# Designing a minibinder against molybdenum cofactor biosynthesis protein B

The target is molybdenum cofactor biosynthesis protein B.

Target sequence: MESNHLKPLTVTGAVITVSSSRKPGTDASGKALIDLLSADGIEVTHYAVVPDDVARIRAEVSAATSRATCVIVTGGTGLTPDDVTIEAVAPLLAKTIDGFGELFRLKSYEEIGTAAILSRAIAGVIDGRAVFCIPGSTKAVTLAAREIIIPEIRHILTHASSGQR

Starting binder: QGPLFIEIDADNVEEGKEIAKKLFKKEGKEVEFISVIDAPFYDDDEPYIMLLFKDQDGEYRHVIFKKN

Predicted starting complex, target first:
């Protein structure tokens, strides 16, 4: 089969679980993300569990963006002092995708009502790669991946990787 | 229910595939290898490798082993 003139958009996945308590064998949310991405034909090339530490999260995000085009960071997005994922990742984003957090909370509202205001989630671009930070529960990762990230990732990467400007 | 990711003792990816296929076959599952996932885990000094499979029922199966 002859390939197209146009460069095919390659989508590869990385999953980073931020938790000081989970191990790979107990990370249901990480497993769900790996399986959801794989079912959509997105090869997962990187999976890590890191503690709730700013330097460790940043190092792992940097490693993941060098290996994959779609990086999902789950956990550490709540409001306690130990929830540092957004604080670690947000400063690294060259562009933010403000609609991601808005849409995530809108869809979460359909499930949990006004408690959705507590659900911090962000997305953005690092070096042409898409990065998402989402809550750590299995319901949250399934919602974000199935209903937002997977449907939109190819569109996001088209813009992020096109060299616009 | 068992562990989400089954840890095996393998020296490399090809040995890991063989061990995993035998393991799942004993459970009545025929698996197709899908991908190798680098799985660094910062708990200890040694990263894991994960092997992803799909069984005949369409369910994903995972094994992990320490690199080297």
């Amino acid at each position: 089969m002859e390939s197209n003139h146009l460069k095919p958009l390659t989508v590869t996945g990385a999953v980073i679980t931020v938790s000081s308590s989970r191990k790979p064998g107990t990370d249901a949310s990480g497993k769900a993300l790996i399986d959801l991405l794989s079912a959509d034909g997105i090869e997962v090339t990187h999976y890590a569990v890191v503690p709730d530490d700013v330097a460790r999260i940043r190092a792992e995000v940097s490693a993941a963006t060098s290996r994959a085009t779609c990086v999902i960071v789950t956990g550490g997005t709540g409001l306690t002092p130990d929830d540092v994922t957004i604080e670690a990742v947000a400063p690294l984003l060259a562009k933010t995708i403000d609609g991601f957090g808005e849409l995530f909370r809108l869809k979460s509202y359909e499930e949990i009502g006004t408690a959705a205001i507590l659900s911090r989630a962000i997305a953005g671009v690092i070096d042409g790669r898409a990065v998402f930070c989402i809550p750590g529960s299995t319901k949250a990762v399934t919602l974000a991946a199935r209903e937002i990230i997977i449907p939109e990732i190819r569109h996001i990467l088209t813009h992020a990787s096109s060299g616009q400007r | 229910q068992g562990p989400l990711f089954i840890e095996i003792d393998a020296d490399n990816v090809e040995e890991g595939k063989e061990i995993a296929k035998k393991l799942f076959k004993k459970e009545g599952k025929e698996v197709e290898f899908i991908s190798v996932i680098d799985a660094p885990f910062y708990d200890d000094d040694e990263p894991y490798i994960m092997l992803l499979f799909k069984d005949q029922d369409g369910e994903y199966r995972h094994v992990i082993f320490k690199k080297n």

All structures and binding outcomes here are computed, and none is measured.

## 1. A39F, P40Y and Y42K

Binder A39 and P40, on strand 1, touch target Y47 and H46 respectively. In the following loop, Y42 rests on target V50 and hydrogen-bonds to target R56 through its backbone.

With all three substitutions, the binder is predicted to bind far less readily. No reliable pose emerges, and the damage cannot be assigned to one change. The starting binder remains the parent sequence.

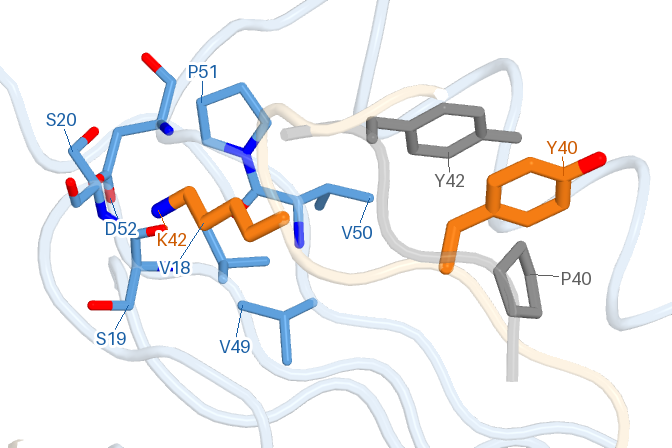
Y42K and P40Y overlaid on the parent pose near target V49, V50 and P51, with old side chains gray, new ones orange and target residues blue. Throughout, dashed lines are the polar contacts of just the one model drawn; a bond that most other predictions lack is treated as absent in the text.

## 2. D38L

Binder D38, on strand 1, forms backbone hydrogen bonds with target T45 and Y47 and a salt bridge with target R67.

Basically, D38L leaves predicted binding where it was. Leucine keeps the backbone bonds and lies against R67, so the strand pairing probably matters more than the charge. The parent sequence keeps D38.

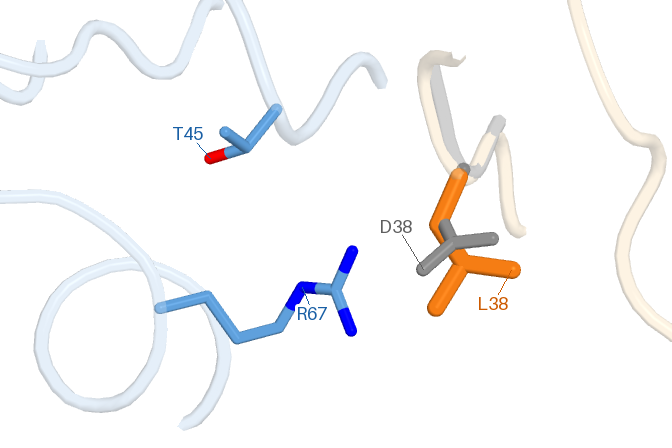
D38L with target T45 and R67.

## 3. L4F, F5Y and F41Y

In the binder's N-terminal loop, L4 bonds backbone to backbone with target G25 and touches target G25 through A28 and K31. Binder F5 contacts target P24, K31 and Y47, while F41, on strand 1, meets target K23 and P24.

Together, the substitutions seem to enhance predicted affinity, and this variant becomes the parent sequence. F4 keeps leucine's contacts, Y5 trades target Y47 for G25, and Y41 retains only target P24. Binder Y42 loses its bond to target R56. This comparison cannot divide the credit.

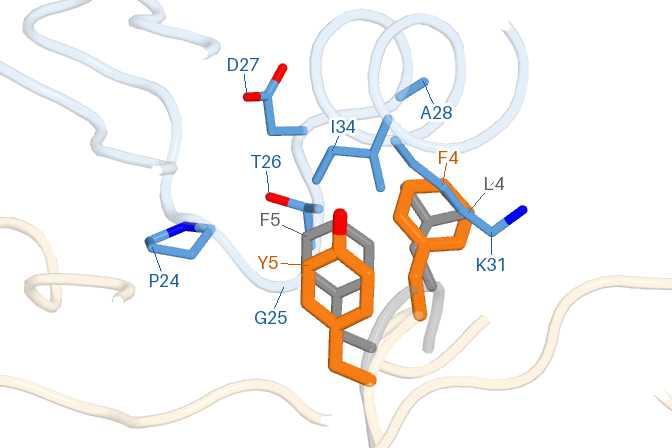
L4F and F5Y with target P24 through A28, K31 and I34.

## 4. I64R

Binder I64, on strand 3, has no consistent contact with the target.

The predicted effect of I64R on binding is strongly unfavorable, and I64 stays. The variant cannot be placed with confidence. Contacts do not explain this, though a charge replacing a hydrophobic strand residue may disturb the binder's fold.

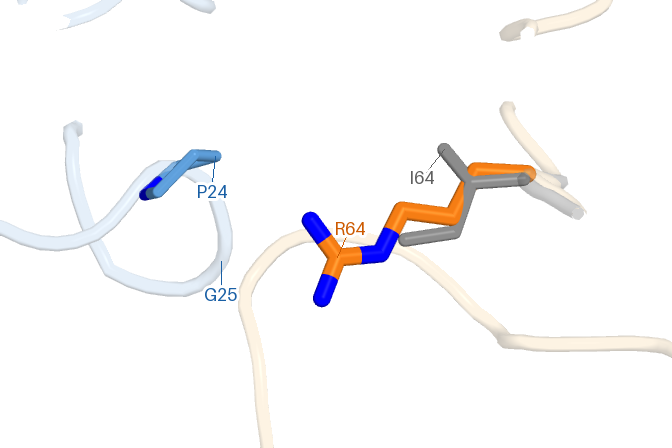
I64R overlaid on the parent pose, with target P24 and G25.

## 5. F4L

Binder F4 lies along target G25 through A28 and K31, its backbone bonded to G25. This substitution restores the original leucine.

For F4L, predicted binding is lower, so F4 stays. Leucine touches the same residues but loses the backbone bond, and binder Y5 slips off target G25. The aromatic ring may help seat this loop when tyrosine follows it.

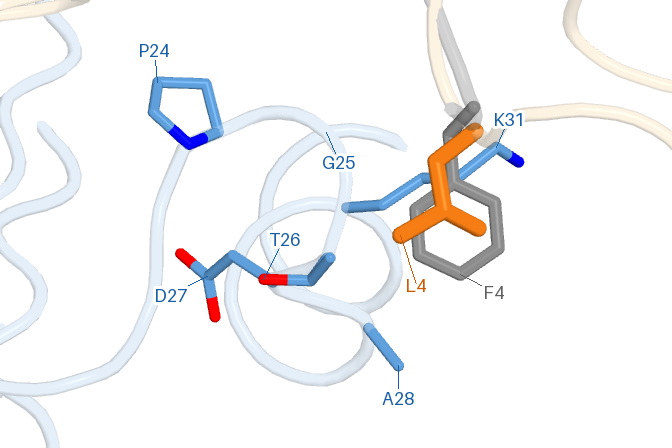
F4L with target P24 through A28 and K31.

## 6. Y60K

Binder Y60, on strand 3, covers D35, S38 and A39 of a target helix and hydrogen-bonds to the backbone of that alanine.

Carrying Y60K, the binder is expected to bind much less readily, and the substitution is dropped. No dependable pose is found. Lysine might seem a good partner for target D35, but its flexible chain probably cannot replace a flat ring with a well-placed hydroxyl.

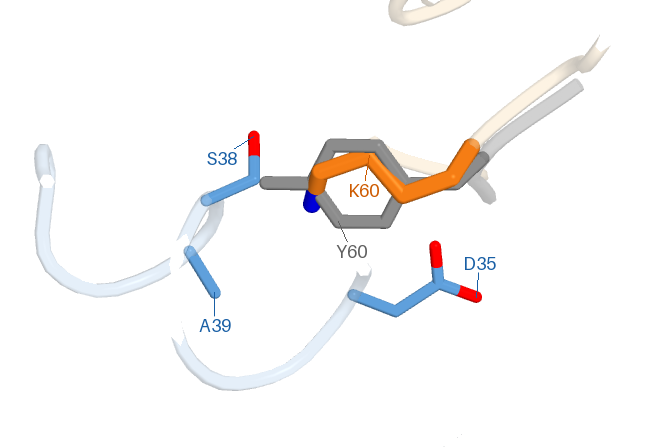
Y60K with target D35, S38 and A39.

## 7. Y5F, P40A and L52F

Binder Y5 contacts target P24, G25 and K31. Binder P40 only grazes target Y47, A48 and E60, and L52, on strand 2, brushes target I34, D35 and S38.

The combination pushes predicted binding sharply downward and is discarded. F5 exchanges target G25 for Y47, A40 forms backbone bonds with target Y47 and V49, and F52 meets target I34 and S38. Binder Y41 and Y42 also gain contacts, but F4 loses target D27 and Y60 loses its hydrogen bond. The losses may outweigh the added pairing, although no substitution is isolated.

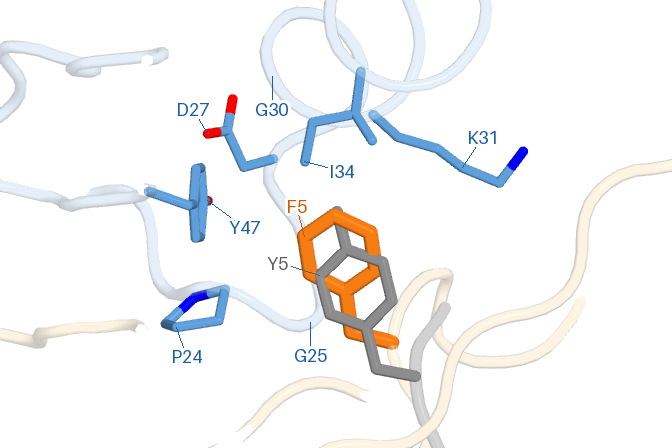
Y5F in the triple variant, with target P24, G25, K31 and Y47.

## 8. Y5F

Here the only change removes the hydroxyl from binder Y5, which touches target P24, G25 and K31.

Y5F seems to diminish computed affinity, so tyrosine stays. The ring again leaves target G25 for Y47, suggesting that the hydroxyl favors a position beside the target loop. The drop is smaller than in variant 7, so P40A, L52F or both probably contribute there.

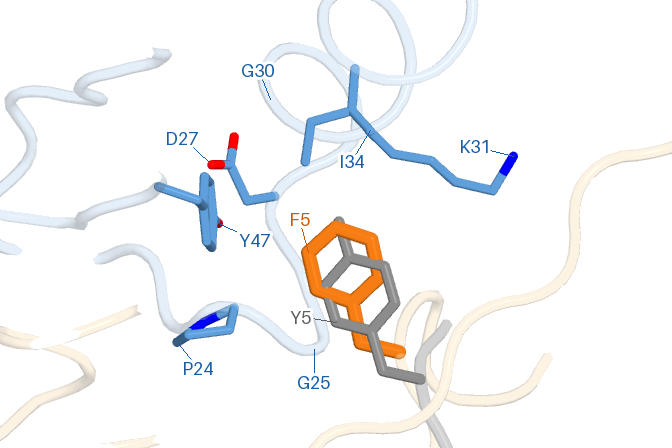
Y5F alone, with target P24, G25, K31 and Y47.

## 9. L23K

Binder L23 sits in helix 1 and makes no lasting target contact.

Evaluated for its effect on predicted binding, L23K is favorable, and it joins the parent sequence. The lysine makes no lasting contact either, while binder F4 loses target T26 and A28, and Y5 loses target K31. Contacts do not account for the gain, which may arise within the binder itself.

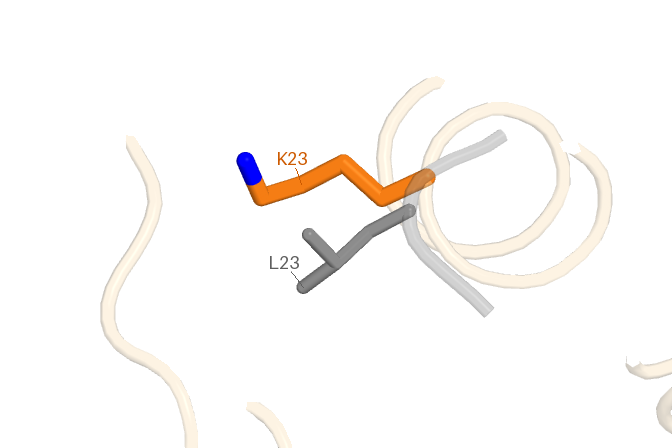
L23K, with no target residue near enough to draw.

## 10. Y42F

Binder Y42, in the loop after strand 1, rests against target V49, V50 and P51.

For Y42F, modelled binding is about steady, and the parent sequence keeps tyrosine. Phenylalanine instead contacts target P24 and Y47, and binder P3 loses target G25. The new contacts may roughly compensate for the old.

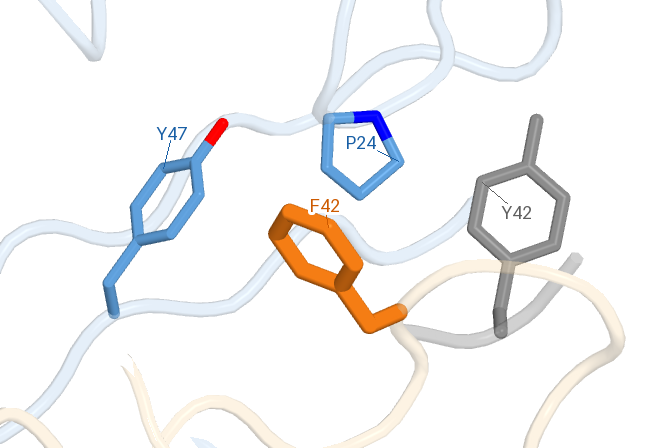
Y42F with target P24 and Y47, the parent binder overlaid on the new pose.

## 11. Y5F on the L23K background

In the current parent sequence, binder Y5 touches only target P24 and G25.

With Y5F, the binder is now predicted to bind far less readily, and Y5 is retained. Phenylalanine contacts target P24, K31 and Y47. Binder F4 and M50 gain contacts, yet both P3 and residue 5 lose target G25. A hold on this glycine appears to matter more than extra packing elsewhere.

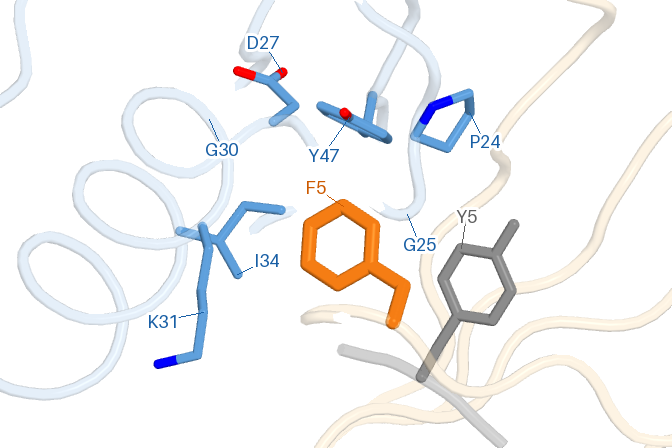
Y5F on the L23K background, with target P24, G25, K31 and Y47.

## 12. V36W

Binder V36, on strand 1, makes only glancing contact with target V44 and T45.

V36W drives predicted binding steeply downward and is rejected. Tryptophan merely skims target V44, while binder F4 gains target T26, and binder I37 and H62 gain target I34. These contacts leave the loss unexplained; perhaps the bulky ring fits the binder's sheet poorly.

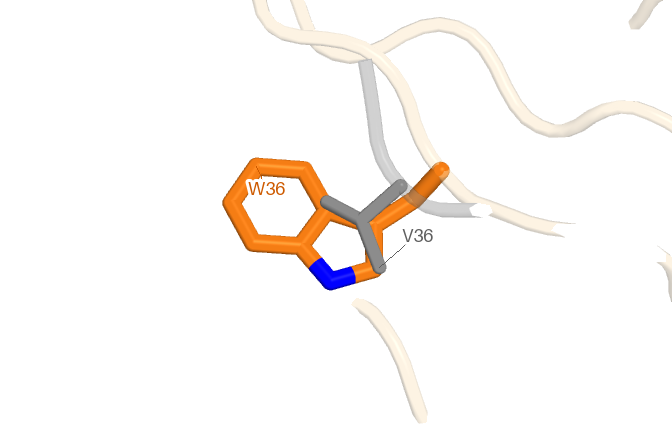
V36W, with no target residue within drawing range.

## 13. P40V

Binder P40, on strand 1, now leans on target H46.

P40V seems to enhance modelled affinity and is carried forward. Valine forms backbone hydrogen bonds with target Y47 and V49. Unlike proline, it has an amide hydrogen to donate, which probably extends the strand pairing. Alanine makes the same bonds in variant 7, so they do not guarantee a gain when other positions change too.

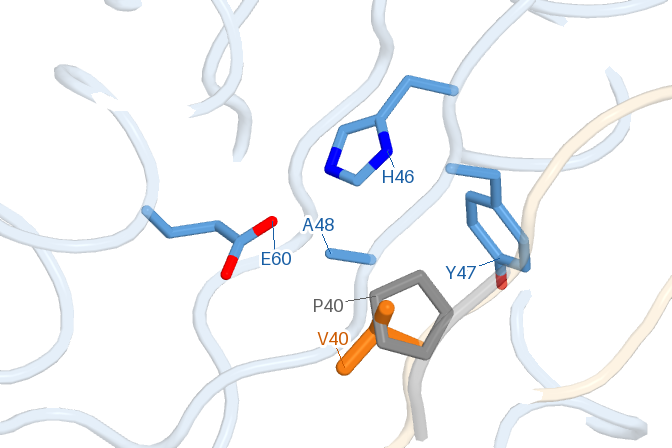
P40V with target H46, Y47, A48 and E60.

## 14. L52S

Binder L52, on strand 2, contacts I34 of the target helix.

The prediction for L52S is neutral, and the parent sequence keeps leucine. Serine hardly reaches I34, and binder P3 and H62 lose contacts with target G25 and K31 respectively. However, binder F4 and I37 now touch target I34, which may make up for the smaller side chain.

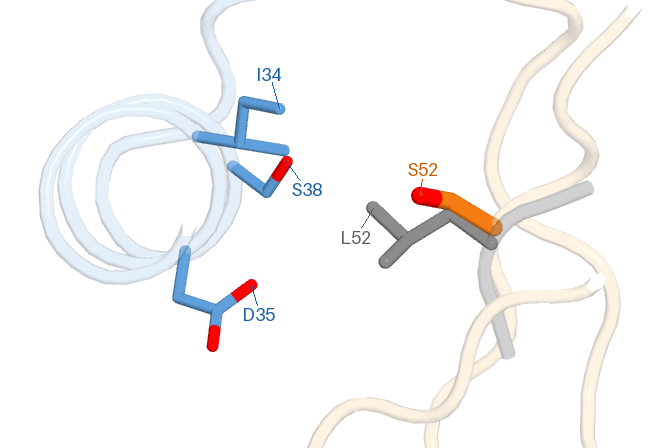
L52S with target I34, D35 and S38.

## 15. V40F, Y42I and Y60H

Binder V40 pairs with the backbone of target Y47 and V49. Binder Y42 also pairs with V49 and covers target V49 through P51. Binder Y60 touches target D35, S38 and A39, hydrogen-bonding to the last.

For this variant, predicted binding is much lower, and nothing is kept. F40 moves onto target P24 and Y47, I42 scarcely reaches P24, and H60 retains only target D35. Binder D38 loses its backbone bonds, while binder A39 pairs with target Y47. This suggests a slipped strand register, for which no single substitution can be blamed.

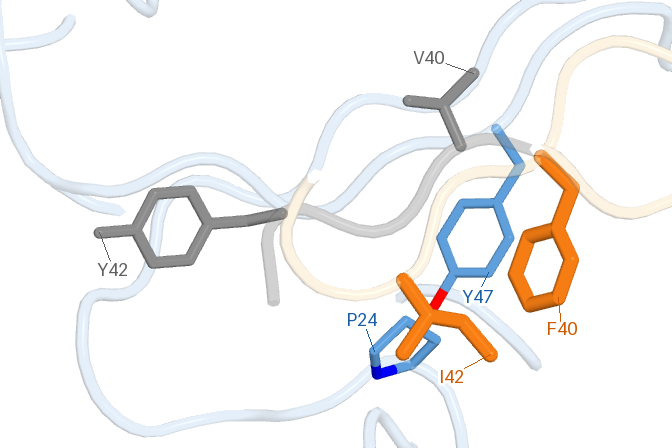
Y42I and V40F with target P24 and Y47, the parent binder overlaid on the new pose.

## 16. A39M

Binder A39, on strand 1, only just reaches target Y47.

With A39M, the binder is expected to bind more readily, and the variant becomes the parent sequence. Methionine contacts target P24 and Y47, and binder V40 gains target A48. The long, flexible side chain probably fills space that alanine leaves empty. Phenylalanine here, in variant 1, comes with other changes and gives no clean comparison.

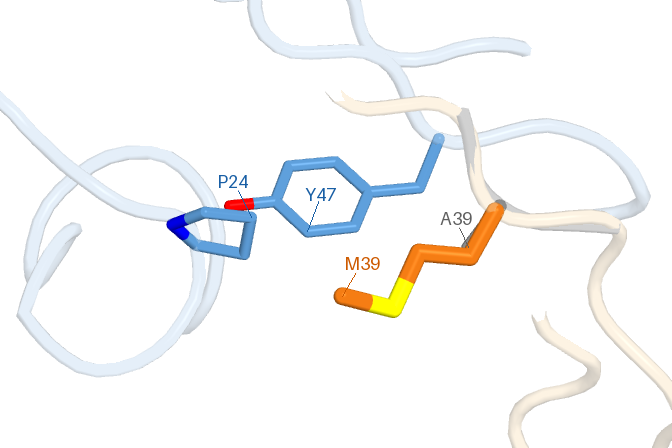
A39M with target P24 and Y47.

## 17. Y5N

Binder Y5 lies against target P24 and G25 and now hydrogen-bonds to the G25 backbone.

Basically, Y5N pushes predicted binding downward, and tyrosine stays. Asparagine bonds to the backbone of target P24 but loses the packing, and binder P3 leaves target G25. A polar group without the ring seems insufficient.

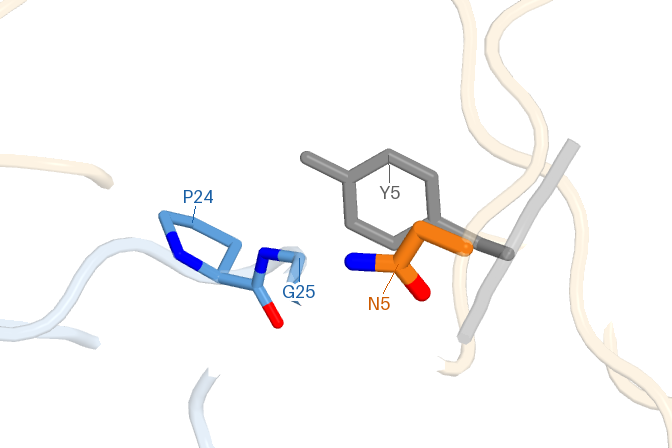
Y5N with target P24 and G25.

## The resulting design

The best design is variant 16, which carries L4F, F5Y, L23K, A39M, P40V and F41Y. It is predicted to bind far better than the starting binder, and its interface is modelled with confidence.

Final sequence: QGPFYIEIDADNVEEGKEIAKKKFKKEGKEVEFISVIDMVYYDDDEPYIMLLFKDQDGEYRHVIFKKN

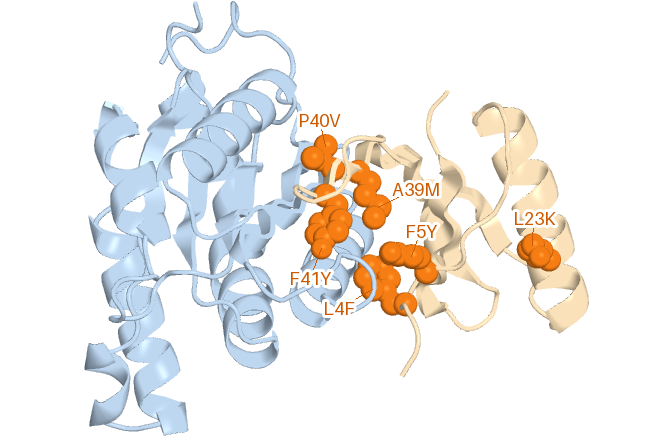
The whole final complex, with the target pale blue, the binder pale orange and side chains that differ from the start as orange spheres.

## What this target wants from a binder

The predictions favor a binder strand paired with target T45, Y47 and V49 through the backbones of binder D38, V40 and Y42. Valine does better than proline at position 40, while the charge at 38 appears dispensable. Hydrophobic side chains accompany the pairing: binder I37 covers target V44, H46 and Y47, M39 spans target P24 and Y47, and Y42 rests on target V50 and P51.

At the target's P24–G25 loop, they favor phenylalanine at binder position 4 and tyrosine at 5, where both ring and hydroxyl seem to count. Binder Y41 also touches target P24, though it is never tested alone. Against the target helix, they favor tyrosine at binder position 60, with H62 bonding to target D35 nearby; position 52 tolerates serine. Away from the interface, lysine is preferred to leucine at binder position 23.

The predictions argue against phenylalanine or asparagine at binder position 5, tryptophan at 36, lysine at 60, arginine at 64, and combinations that disrupt the strand pairing. Added contacts alone are a poor guide, since several variants gain them while predicted binding falls.